The starting design is a 93-residue minibinder that lays its first and third helices against a largely helical face of its target, a YpoC family protein from Metabacillus fastidiosus.

Target: MLNDNRLYNVPSCYQYEPFFLASATFPFTKQIDASDVLYTITEEPLFYDIQNSVKKQEVIKPWEEKFEYIPVVLNGWINVRNVLREKFKDRNINEHKDLVRKSITYFIISLHWLNDVPVQSLENINKAIEEFRLKPINCAERFLFIIKRPMQYHSFIQLEQLFTELEKLFYKELAMMRKRKGD

Starting design: NSKVRSLFQELRRILRSGSKDPPTFFRKLRKLLKQMKKLAKKLKNKNNPASKKDIKKLKHAMKFIRNVMKFYRRYFGDDDFDFFDDDDDDDDR

All structures and binding outcomes here are computational predictions, not measurements. Binder helix 1 runs past target S35, L38 and E68, while helix 3 reaches from target L38 across N75 to Y171. Each trial alters the template, the best design so far, which is initially the starting design. Changed residues are always the binder's.

Problem 1. R12, in helix 1, rests against target E68 and forms a salt bridge with it. After R12K, how well is the binder predicted to bind?

Solution. Probably less well, so R12 stays. The variant cannot be placed confidently on the target. Lysine keeps the charge, so it may be arginine's broad, flat end that is missed.

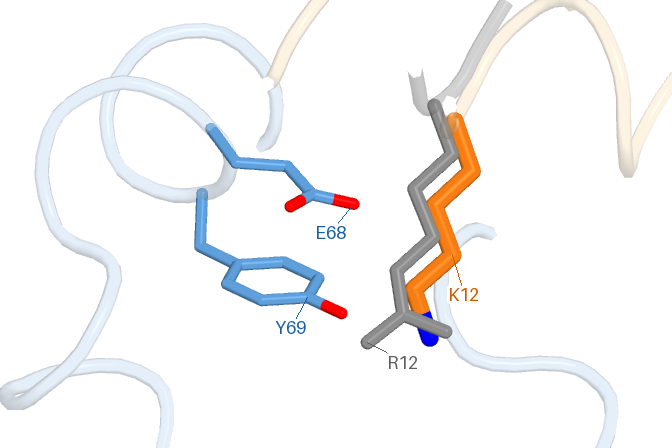
R12K near target E68 and Y69, with the old side chain gray, the new one orange and target residues blue. Throughout, dashed lines are the polar contacts of just the one model drawn; some don't hold up in repeat predictions, and the text doesn't count them.

Problem 2. This trial combines R12Q, F64R and F71L. R12 pairs with target E68. In helix 3, F64 touches target L38, P71, V72 and N75, and F71 touches target L74, I78 and Y171. Is the predicted effect on affinity positive, negative or null?

Solution. Negative, and the template stands. No reliable pose emerges. Arginine's charge may suit the mostly nonpolar surroundings of position 64 poorly, but the three changes cannot be separated.

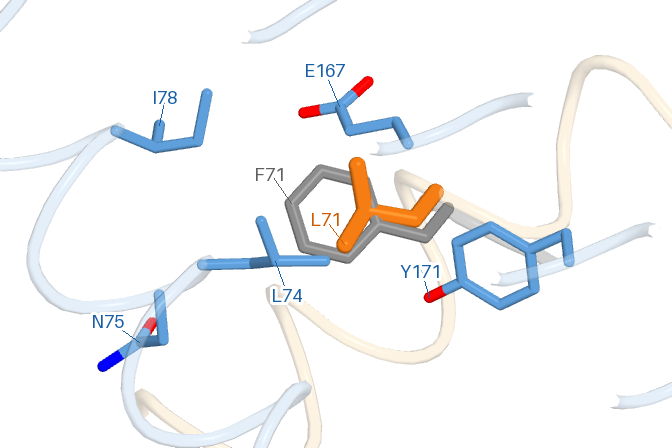
F71L, laid onto the earlier pose, near target L74, I78 and Y171.

Problem 3. V68, in helix 3, only grazes target P71. Would V68T hurt how the binder sticks?

Solution. No, it is predicted to help, and it enters the template. Threonine adds a hydroxyl but still only grazes P71. Binder R12 loses its contacts with target E68, and binder K57 its hydrogen bond to target S35. The contacts do not explain the gain.

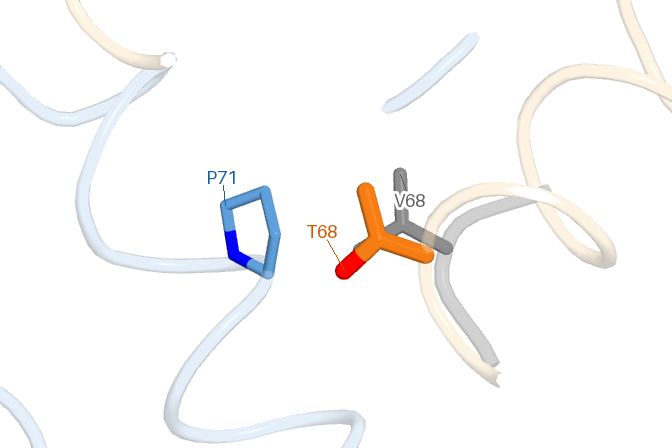
V68T beside target P71.

Problem 4. F64 lies against target L38, P71, V72 and N75. Is the F64S variant a stronger binder?

Solution. No, it is predicted to be much weaker and is dropped. Its placement is uncertain. Small, polar serine probably leaves this patch without the nonpolar cover it needs.

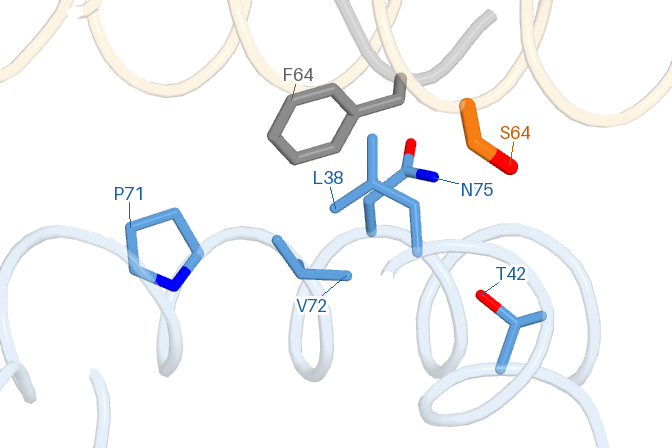
F64S among target L38, P71, V72 and N75.

Problem 5. R16, in helix 1, makes a salt bridge with target E65 and leans on target E68. Is R16F predicted to strengthen or weaken binding?

Solution. To weaken it greatly, so R16 stays. No dependable pose is found. The likely cost is replacing a positive charge with a nonpolar ring beside two acidic side chains.

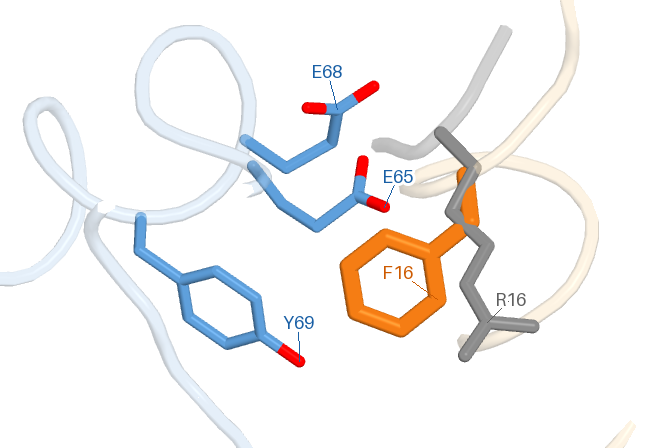
R16F near target E65, E68 and Y69.

Problem 6. F71 now touches target L74, I78, E167 and Y171. After F71H, how well should the binder bind?

Solution. Probably less well, and the template is unchanged. Histidine retains only I78 and Y171, although binder K57 regains its hydrogen bond to target S35. A polar ring seems a poorer match for this largely hydrophobic spot.

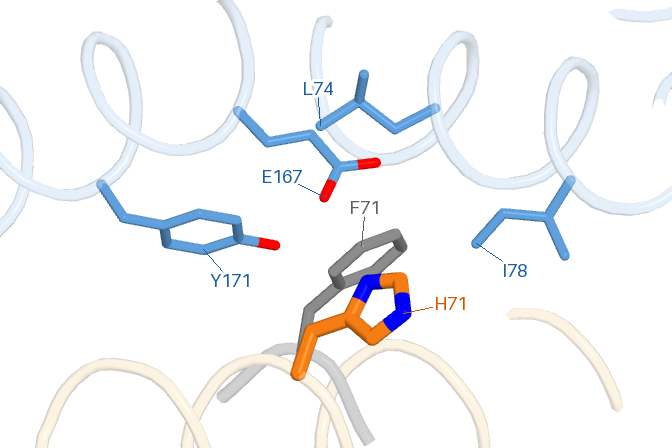
F71H among target L74, I78, E167 and Y171.

Problem 7. Y75, in helix 3, hydrogen-bonds to target E167 and lies against it, K168 and Y171. Is the computed effect of Y75W on affinity positive, negative or null?

Solution. Negative, so Y75 stays. Tryptophan keeps K168 and Y171 but loses E167 altogether. Its ring NH presumably cannot reach where the tyrosine hydroxyl does.

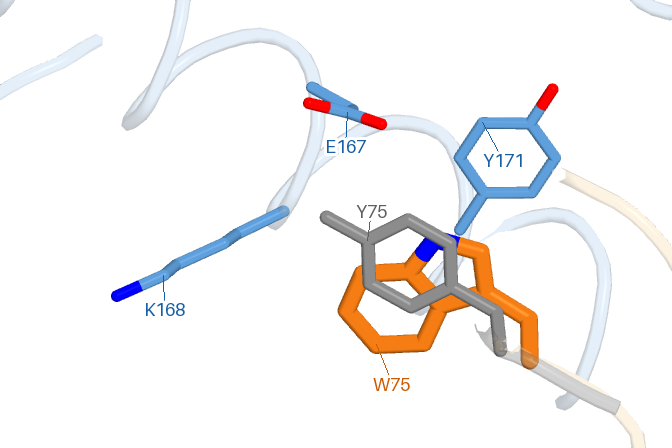
Y75W beside target E167, K168 and Y171.

Problem 8. In the current template, R12 touches only target A34. Would R12F hurt binding?

Solution. No, it is predicted to help greatly, and it is carried forward. Phenylalanine settles against target V37, E68 and Y69. Binder R16 switches its salt bridge from target E65 to E68, while binder R5 and F8 pick up target D33 and L38, respectively. Position 12 apparently rewards broad nonpolar packing more than charge, which also fits the lysine result.

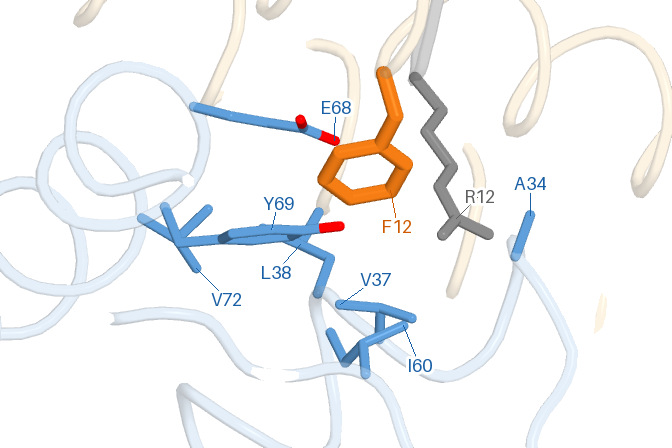
R12F among target A34, V37, L38, E68 and Y69.

Problem 9. F64 still covers target L38, P71, V72 and N75. Is the F64L variant a stronger binder?

Solution. Yes, it is predicted to be stronger and becomes the template. Leucine touches only V72 and N75, but binder F12 now reaches V72 too. Binder H60 gains a hydrogen bond to target T42, while binder K57 loses its salt bridge to target D36. Unlike serine, leucine preserves nonpolar bulk, and being smaller than phenylalanine it may let its neighbours settle closer.

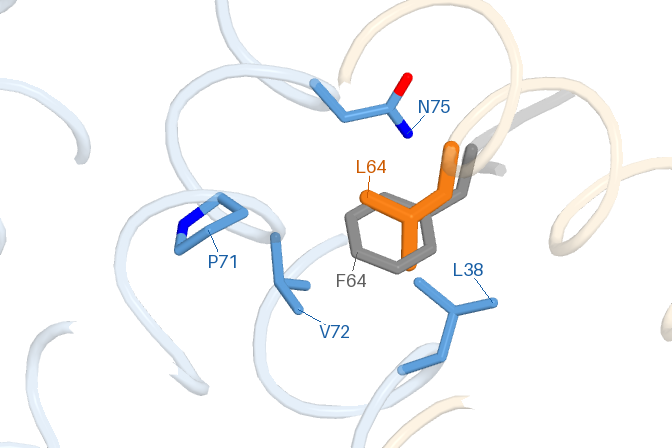
F64L near target L38, P71, V72 and N75.

Problem 10. This trial makes L15I, K57Q and F76L. L15, in helix 1, touches target E68. In helix 3, K57 hydrogen-bonds to target S35, and F76 rests on target Y171, L174 and A175. Is the set predicted to strengthen or weaken binding?

Solution. To weaken it greatly, so none is kept. The binder adopts a different pose, with I15 against target N75 and I78 and its backbone hydrogen-bonded to target N82. Q57 and L76 have no lasting target contact. Branched isoleucine may fit helix 1 less well, but no change is isolated.

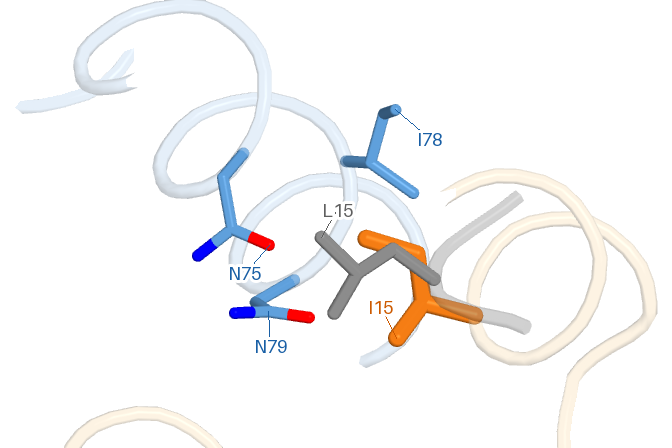
L15I near target N75, I78 and N79, with the old binder laid onto the new pose.

Problem 11. This trial makes R5E, G18A and F71L. In helix 1, R5 forms a salt bridge with target D33, and G18 just brushes target R178. F71 touches target L74, E167, Y171 and I78. How well should the variant bind?

Solution. Probably better, and all three join the template. E5 sits near the like charge of target D33 but hydrogen-bonds to the backbone of target A34. A18 meets target L174, and L71 keeps the old partners except I78, which binder N67 now touches. Binder F12 gains target L38, and binder S19 trades a backbone hydrogen bond to target R178 for contact with target F67. Added nonpolar packing may outweigh the repulsion, though the credit cannot be divided.

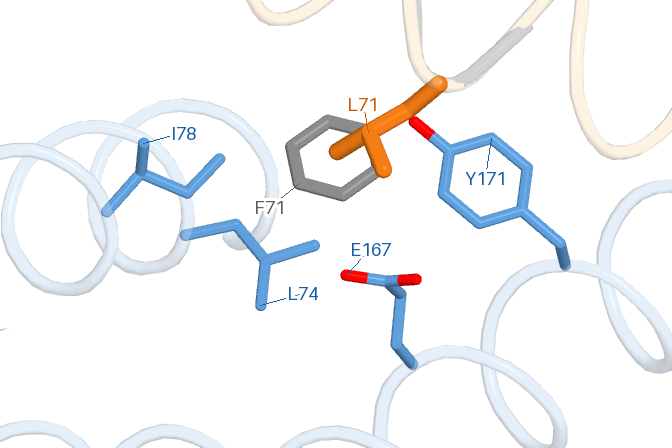
F71L among target L74, I78, E167 and Y171.

Problem 12. F76 lies against target Y171, L174, A175 and R178. Is the predicted effect of F76L alone positive, negative or null?

Solution. Null, so the template keeps F76. Leucine holds all but R178. Binder L71 exchanges target E167 for I78, and binder R74 loses its salt bridge to E167. A nonpolar side chain seems sufficient here, making F76L alone an unlikely cause of the loss in trial 10.

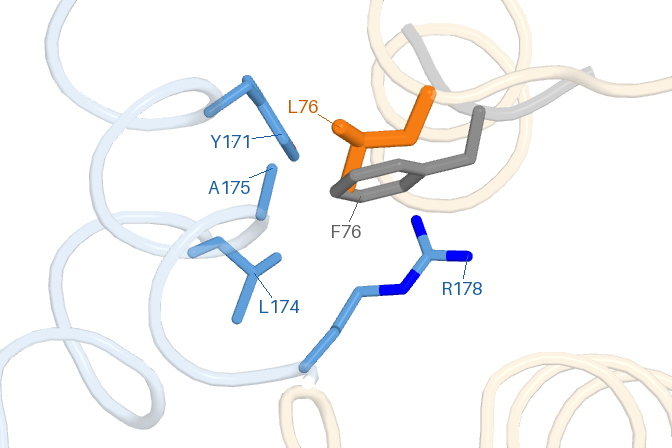
F76L beside target Y171, L174, A175 and R178.

Problem 13. D21, in the loop after helix 1, has no persistent target contact. Would D21S hurt binding?

Solution. No, it likely has no real effect, and it is not adopted. Serine finds no steady partner either, so the lost charge probably matters little.

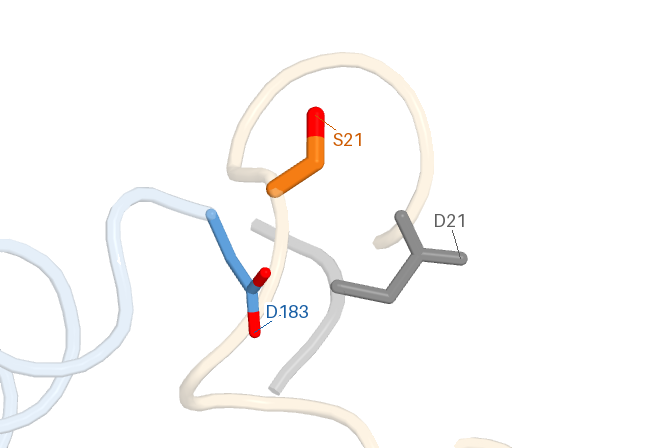
D21S with target D183.

Problem 14. This trial makes F8A, L71N and D88N. F8, in helix 1, covers target A34, S35 and L38. L71 touches target L74, E167 and Y171, while D88, in the tail, has no regular partner. Is the variant a stronger binder?

Solution. No, it is predicted to be far weaker and is discarded. A8 loses target L38, N71 keeps only target Y171, and N88 stays unengaged. Binder E5 gains hydrogen bonds to target S35, and binder S19 leaves target F67. Stripping nonpolar surface from both helices probably does the damage, consistent with F71H, though the shares are unknown.

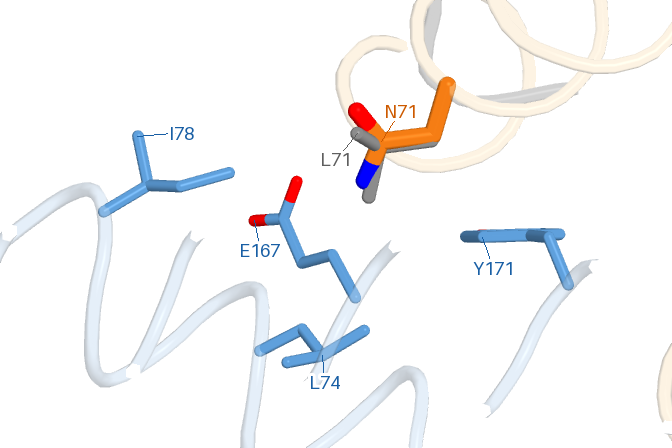
L71N among target L74, I78, E167 and Y171.

Problem 15. This trial makes S19P, K20E and H60M. At the end of helix 1, S19 touches target F67 and K20 has no stable contact. H60, in helix 3, touches target L38 and hydrogen-bonds to target T42. Is the set predicted to strengthen or weaken binding?

Solution. Neither; predicted binding stays about the same, and the template stands. P19 adds target L174 and M177, and E20 skims target R178. M60 adds target Y39 but gives up the hydrogen bond, while binder E5 and K57 gain ones to target S35. Gains and losses may cancel.

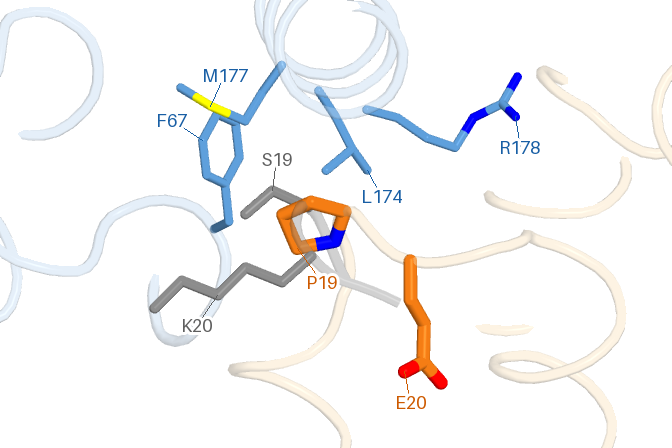
S19P and K20E near target F67, L174, M177 and R178.

Problem 16. This trial makes F8I, D21S and P22A. F8 covers target A34, S35 and L38, D21 has no steady partner, and P22, in helix 2, touches target R178. How well should the variant bind?

Solution. Probably about as well, and it is not kept. I8 loses target L38, S21 stays free, and A22 only brushes R178. Binder L15 gains target P71, and binder E5 gains hydrogen bonds to target S35. The contact from position 8 to L38 seems dispensable here, which casts more suspicion on L71N in trial 14.

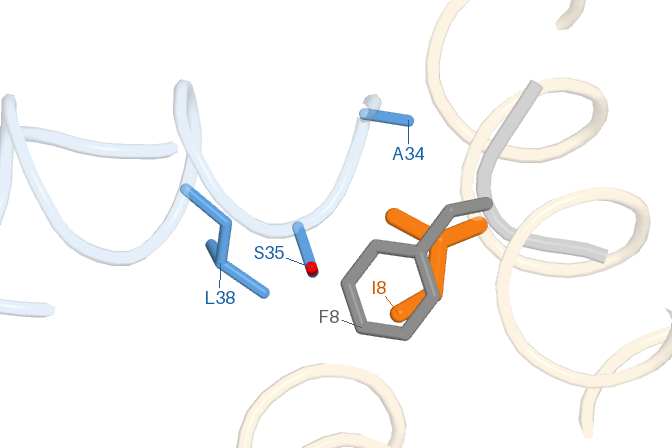
F8I beside target A34, S35 and L38.

Problem 17. P22 rests against target R178. Is the computed effect of P22A alone positive, negative or null?

Solution. Null, so P22 stays. Alanine also touches R178, suggesting that this contact does not need the proline ring.

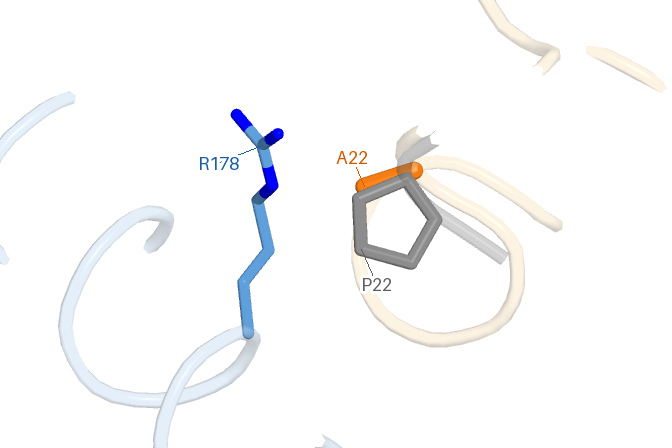
P22A beside target R178.

The best design is the template from trial 11, carrying R5E, R12F, G18A, F64L, V68T and F71L. It is predicted to bind far better than the starting design, with a confidently modelled interface.

Final design: NSKVESLFQELFRILRSASKDPPTFFRKLRKLLKQMKKLAKKLKNKNNPASKKDIKKLKHAMKLIRNTMKLYRRYFGDDDFDFFDDDDDDDDR

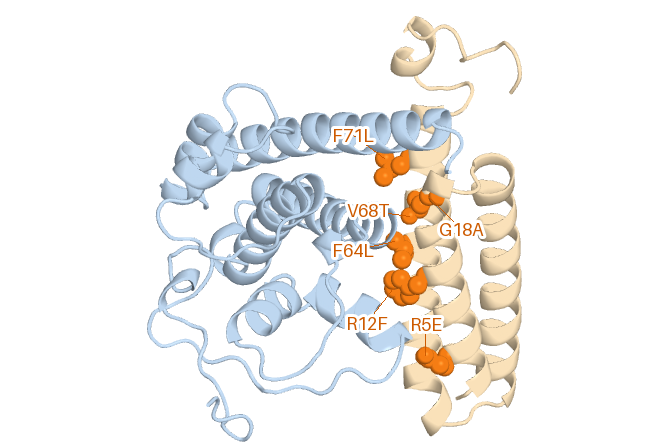
The final complex, with the target pale blue, the binder pale orange and side chains that differ from the start as orange spheres.

For this target, the predictions favor nonpolar anchors on both contacting helices. Binder position 12 does best with phenylalanine against target V37, L38 and Y69, and position 64 with leucine over target V72 and N75. Position 71 suits a hydrophobic side chain near target L74 and Y171, and position 76 accepts phenylalanine or leucine. The target's acidic residues favor specific partners: arginine at binder 16 beside E65 and E68, and tyrosine at binder 75 for the hydrogen bond to E167. Threonine is preferred to valine at binder 68, for unclear reasons, while 21 and 22 tolerate the small replacements tried. The predictions argue against lysine at 12, phenylalanine at 16, tryptophan at 75, and polar side chains at 64 or 71.